Biochemist: The target is the extradiol ring-cleavage dioxygenase LigAB LigA subunit domain-containing protein from Chloroflexota.

Target sequence: MSHQALQAIIGMAIVDREFRQALLSSSEEAVAGFDLAPEEFQAVTAIKAETFEEFAGELHKWIVSTNGRGKRSPLVSPAKGLRYSFA

Starting minibinder: SLKERLKQILGALGAAIKLLEKYLDKEKARKFLSEIKKEAINAETFEEFREIFERKVDEFIESQPDLSPEIKEKIYEAADLIIGWAKFIFNN

Structural biologist: Every structure and change in binding here is predicted, not measured.

Biochemist: Would p.Leu19Phe in the binder's first helix help or hurt the interaction?

Structural biologist: Neither, really, by prediction. Leucine rests on the target's Met12, and the larger ring adds Ala8 and Gly11 without evident benefit. The starting design remains our template.

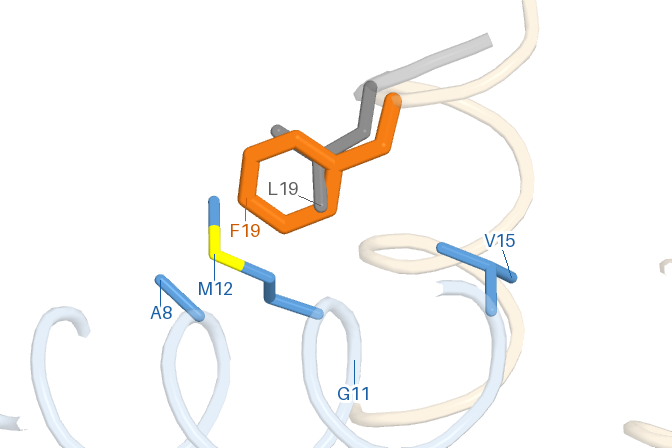
Replacement p.Leu19Phe beside target Ala8, Gly11, Met12 and Val15, with the old side chain gray, the new one orange and the target's residues blue. These views use one predicted model apiece and draw its polar contacts as dashes; some don't hold up in repeat predictions, and the text doesn't count them.

Biochemist: What is your verdict on p.Ala12Ser + p.Ala15Gln + p.Phe88Tyr?

Structural biologist: A predicted help, and this mutant becomes the template. In helix 1, Ser12 keeps alanine's contact with target Ile10, while Gln15 settles against target Gln7 and Ala8, which alanine only grazed. In helix 4, Tyr88 retains the ring's packing on target Glu54 and Gly57, reaches Glu53 and hydrogen-bonds to Glu58. A hydroxyl suits that acidic patch, but no single replacement can take the credit.

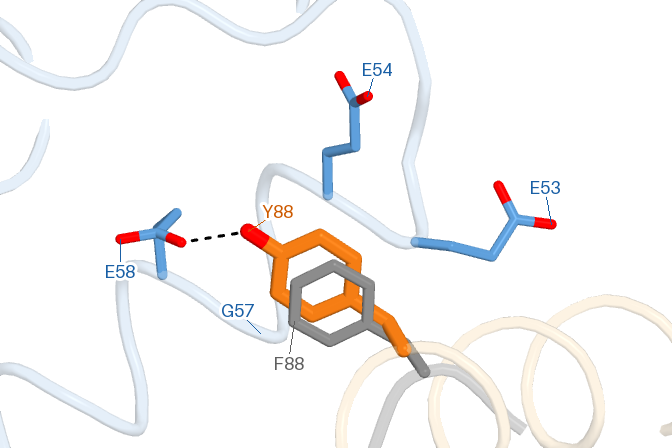
Replacement p.Phe88Tyr with target Glu53, Glu54, Gly57 and Glu58.

Biochemist: Does the p.Gln8Ser mutant hold the target more tightly?

Structural biologist: Seemingly not; its modelled grip stays similar. Glutamine, in helix 1, lies against the target's His60. Serine keeps that contact and adds a hydrogen bond, so a small polar residue appears adequate here. The template keeps Gln8.

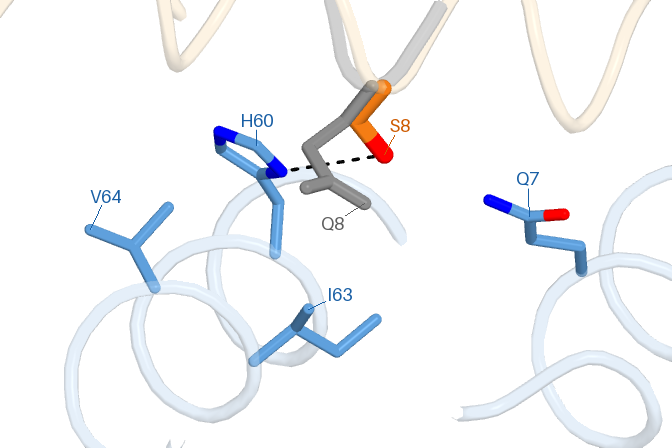
Replacement p.Gln8Ser with target Gln7, His60, Ile63 and Val64.

Biochemist: Does p.Trp85Met, in helix 4, reduce the binder's hold?

Structural biologist: No, the predicted hold becomes much firmer. Tryptophan contacts target Ile10 and Ala56; methionine lies against Phe52, Glu53 and Ala56. The binder's Gln8 also gains hydrogen bonds to target Gln7 and packing on Ile63. I infer that a slimmer nonpolar side chain lets the helices seat better. This is the new template.

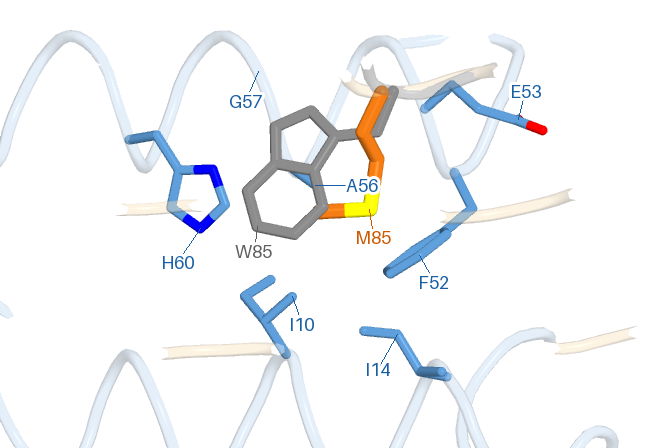
Replacement p.Trp85Met with target Ile10, Phe52, Glu53 and Ala56.

Biochemist: Is p.Gln8Phe + p.Ala16Gly + p.Ala78Gly likely to make the binder stickier?

Structural biologist: No, likely far less sticky. Phe8 touches target Leu6, Gln7, Ile10, His60 and Ile63, but cannot make glutamine's side-chain hydrogen bond to Gln7. Gly16 gives up alanine's packing on target Gly11 and Ile14, while position 78 only skims Ile14 either way. Glycines can also destabilize helices, so there are several suspects.

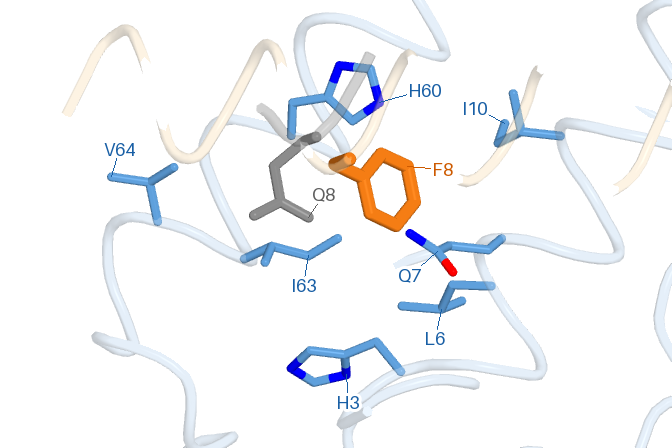
Replacement p.Gln8Phe with target Leu6, Gln7, Ile10, His60 and Ile63.

Biochemist: Would p.Leu81Ile help or hurt?

Structural biologist: Neither, in the model. At this helix 4 position both isomers pack against target Ile14, Arg20 and Phe52, suggesting that the exact branching matters little. Leu81 stays.

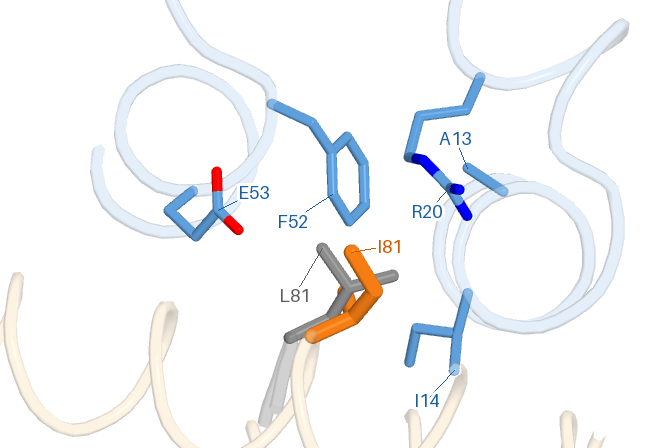
Replacement p.Leu81Ile with target Ile14, Arg20 and Phe52.

Biochemist: How do you judge p.Arg5Ala + p.Ile36Ser + p.Leu81Ile?

Structural biologist: Predicted binding hardly moves. Ala5 removes a positive charge near the target's Lys61, position 36 in helix 2 makes no lasting target contact, and Ile81 keeps leucine's partners. The binder's Ile9 and Ile89 gain packing, but its Ser12 loses the template's hydrogen bonds to target Gln7. Gains and losses may cancel, and the template stands.

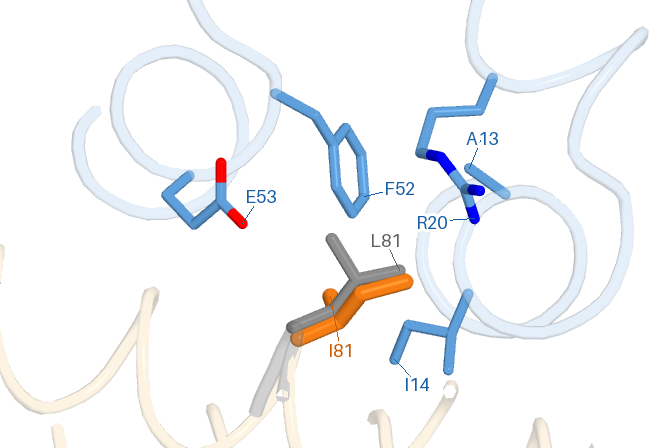
Replacement p.Leu81Ile with target Ala13, Ile14, Arg20 and Phe52.

Biochemist: Does p.Glu4Ala + p.Gln8Phe + p.Asn42Gln grip more tightly?

Structural biologist: Seemingly not; the computed grip loosens sharply. Ala4 only brushes target Val64, where glutamate packed, and position 42 in helix 2 has no stable target contact. Phe8 again forfeits the hydrogen bonds to target Gln7, and binder Ser12 loses its own to Gln7 and His60. Suspicion falls on the ring.

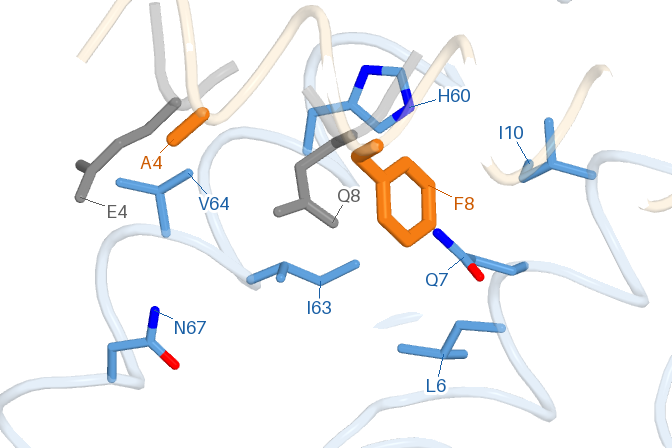
Replacements p.Gln8Phe and p.Glu4Ala with target Gln7, His60, Ile63 and Val64.

Biochemist: Does p.Glu4Ala + p.Asn42Gln + p.Phe46Pro weaken the hold?

Structural biologist: No, the predicted hold is about the same, so the template stays. This time Ala4 keeps the contact with target Val64, and neither position 42 nor position 46, in helix 3, engages the target. That further implicates Phe8 in the previous mutant, though proline remains a general risk to a helix.

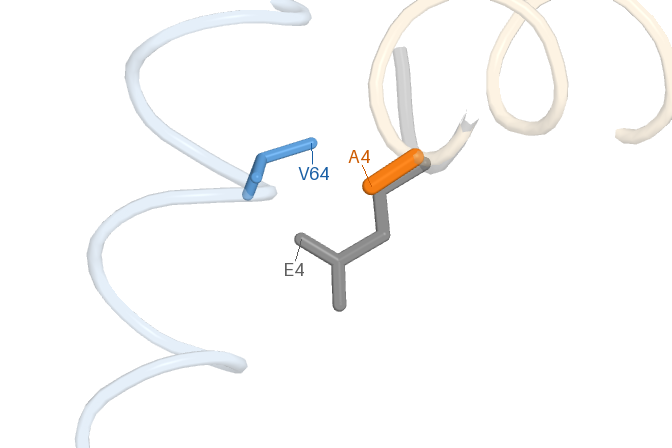
Replacement p.Glu4Ala with target Val64.

Biochemist: Is p.Gln8Lys + p.Ile9Thr + p.Met85Trp likely to be stickier?

Structural biologist: No, likely much less sticky. Of glutamine's partners, Lys8 keeps only target His60, and Thr9 loses isoleucine's faint touch on that histidine. Trp85 trades target Phe52 and Glu53 for Ile10 and His60. Restoring tryptophan reverses an earlier gain and probably contributes, but the lost hydrogen bonds at position 8 may too.

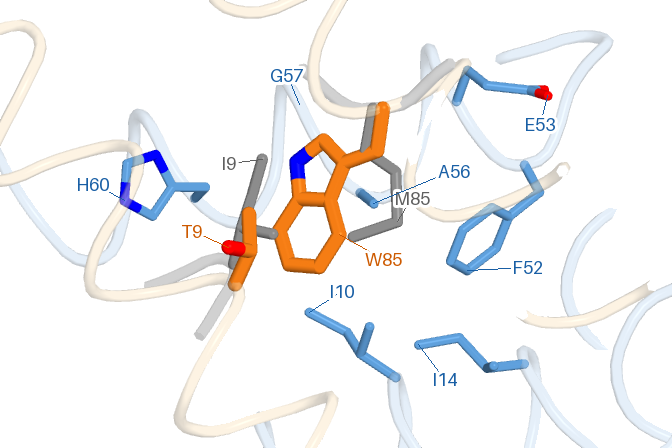
Replacements p.Met85Trp and p.Ile9Thr with target Ile10, Phe52, Glu53, Ala56 and His60.

Biochemist: Would p.Arg5Gly + p.Leu81Ala + p.Met85Glu help or hurt?

Structural biologist: Hurt, and badly, by prediction. Gly5 removes the charge near target Lys61 but may loosen helix 1. Ala81 still touches target Ile14 and Phe52, yet no longer reaches Arg20. Glu85 hydrogen-bonds to target His60 but puts a carboxylate against nonpolar Phe52 and Ala56, near acidic Glu53. Any of these could be costly.

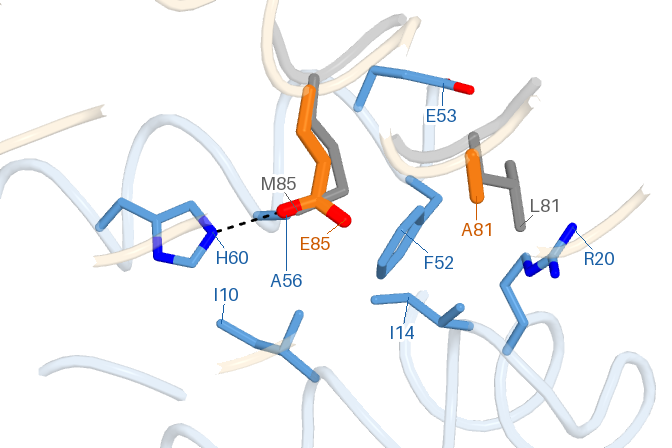
Replacements p.Met85Glu and p.Leu81Ala with target Ile14, Arg20, Phe52, Ala56 and His60.

Biochemist: And your verdict on p.Gln15Asn + p.Leu19Ala + p.Met85Leu?

Structural biologist: Neither help nor hindrance is predicted, and the template is unchanged. Asn15 preserves the contacts with target Gln7 and Ala8. Ala19 lets go of target Met12 and scarcely reaches Val15, while Leu85 retains only target Ala56. Position 19 thus seems forgiving, and a moderate nonpolar size at 85 may matter more than methionine's particular contacts.

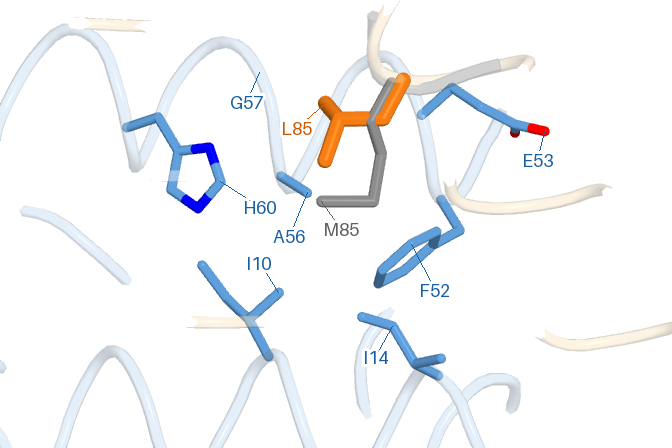
Replacement p.Met85Leu with target Phe52, Glu53 and Ala56.

Biochemist: Does p.Gln8Phe alone hold on more tightly?

Structural biologist: Seemingly not; the modelled grip is far looser, so this replacement is enough to do the damage. The ring packs on target Gln7, Ile10, His60 and Ile63, but both position 8 and the binder's Ser12 lose their hydrogen bonds to Gln7. Since serine was tolerated at 8 in an earlier template, I suspect that bulk disturbing a polar site matters alongside the missing amide.

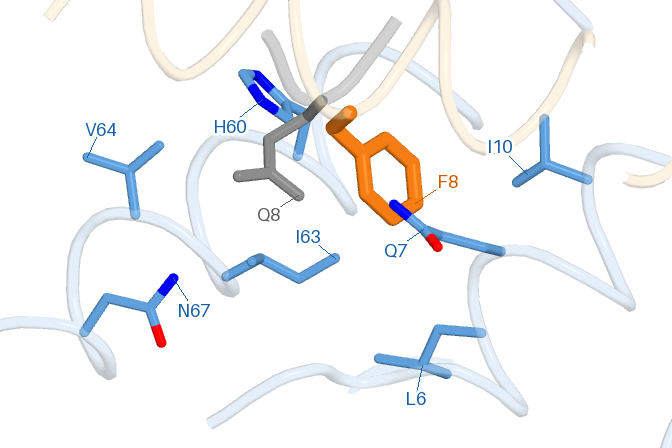
Replacement p.Gln8Phe with target Gln7, Ile10, His60 and Ile63.

Biochemist: Does p.Asp80Lys reduce the hold?

Structural biologist: No, the computed hold is essentially unaffected. Neither side chain at this helix 4 position makes sustained contact with the target, which is presumably why the charge reversal is tolerated. Asp80 stays.

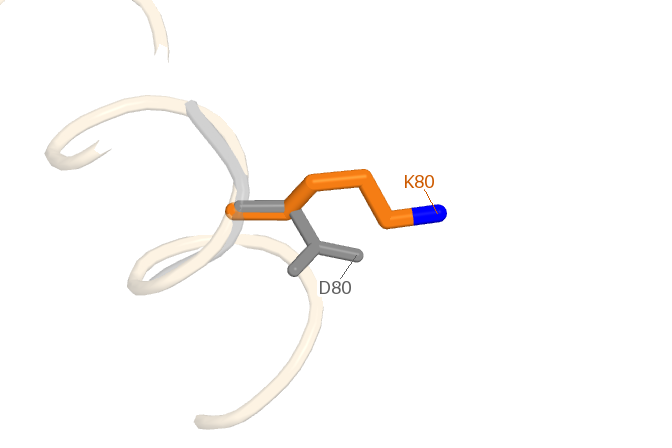
Replacement p.Asp80Lys, with no target residue close enough to be drawn.

Biochemist: Is p.Gln8Leu + p.Gln15Lys + p.Ala16Lys likely to add stickiness?

Structural biologist: No, it is likely far less sticky. The complex cannot be modelled reliably, so there are no new contacts to read. Judging from the template, leucine cannot replace Gln8's side-chain hydrogen bond, Lys15 brings charge to target Gln7 and Ala8, and Lys16 might crowd target Gly11 and Ile14. Those are only guesses.

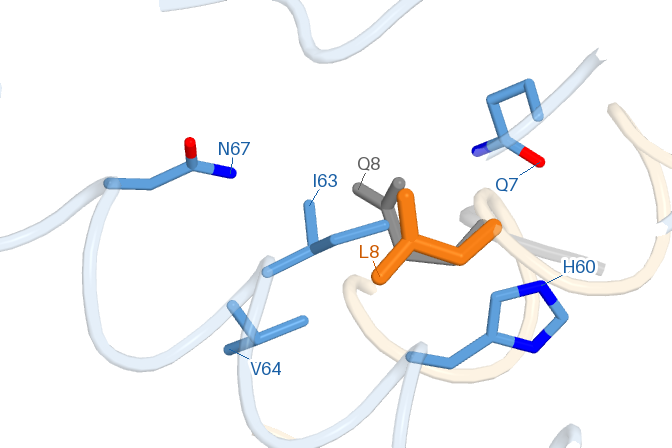
Replacement p.Gln8Leu, laid onto the template's pose, with target Gln7, His60, Ile63 and Val64.

Biochemist: Would p.Ser12Val + p.Ala78Phe + p.Leu81Lys help or hurt?

Structural biologist: Hurt, the prediction says. Val12 adds packing on target Ile14 but gives up serine's hydrogen bonds to Gln7 and His60. Phe78 reaches target Ile14 and Val15, where alanine made little contact. Lys81 keeps leucine's partners and forms a salt bridge with target Glu53, but sits near the positive Arg20. The added contacts apparently fail to offset the costs.

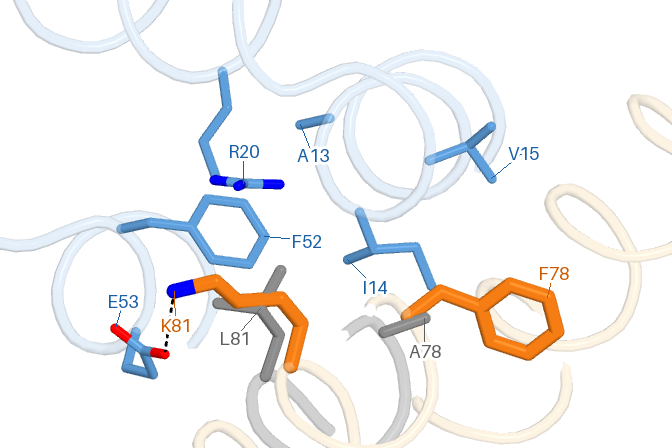
Replacements p.Leu81Lys and p.Ala78Phe with target Ile14, Val15, Arg20, Phe52 and Glu53.

Biochemist: Which design comes out best overall?

Structural biologist: The template carrying p.Ala12Ser + p.Ala15Gln + p.Trp85Met + p.Phe88Tyr. Its modelled interface is confident, and it is predicted to bind far better than the start.

Final sequence: SLKERLKQILGSLGQAIKLLEKYLDKEKARKFLSEIKKEAINAETFEEFREIFERKVDEFIESQPDLSPEIKEKIYEAADLIIGMAKYIFNN

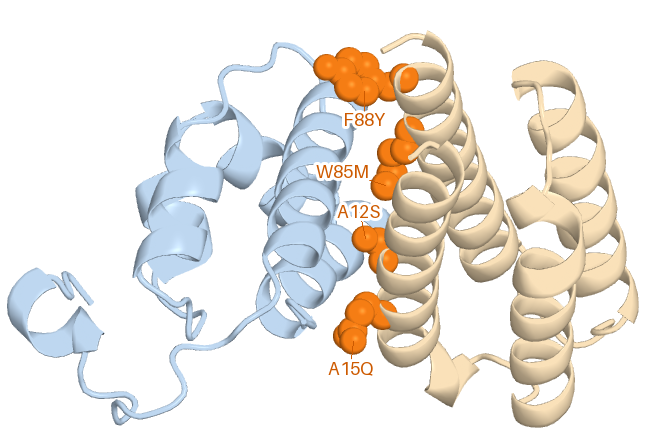
The whole final complex, with the target pale blue, the binder pale orange and side chains that differ from the start as orange spheres.

Biochemist: So what does this target want from a binder?

Structural biologist: In helix 1, the predictions favor polar Gln8 and Ser12 against the target's Gln7 and His60, an amide at 15, and small Ala16 against target Gly11 and Ile14. Binder Leu19 and Leu20 cover target Met12 and Val15, with latitude at 19.

In helix 4, they favor leucine or isoleucine at 81 against target Ile14 and Phe52, methionine or leucine at 85 over target Ala56, and Tyr88 beside target Glu58. Binder Lys74 hydrogen-bonds to the target's Val15 backbone, and binder Glu77 forms salt bridges with target Arg17 and Arg20, though neither position is varied here.

The clearest things to avoid are phenylalanine at 8 and tryptophan at 85. Lysine or leucine at 8, charges at 81 or 85, and new glycines in the helices also look unfavorable, but appear only alongside other replacements. Throughout, the predictions favor side chains that match the local size and polarity over those that merely touch more of the target.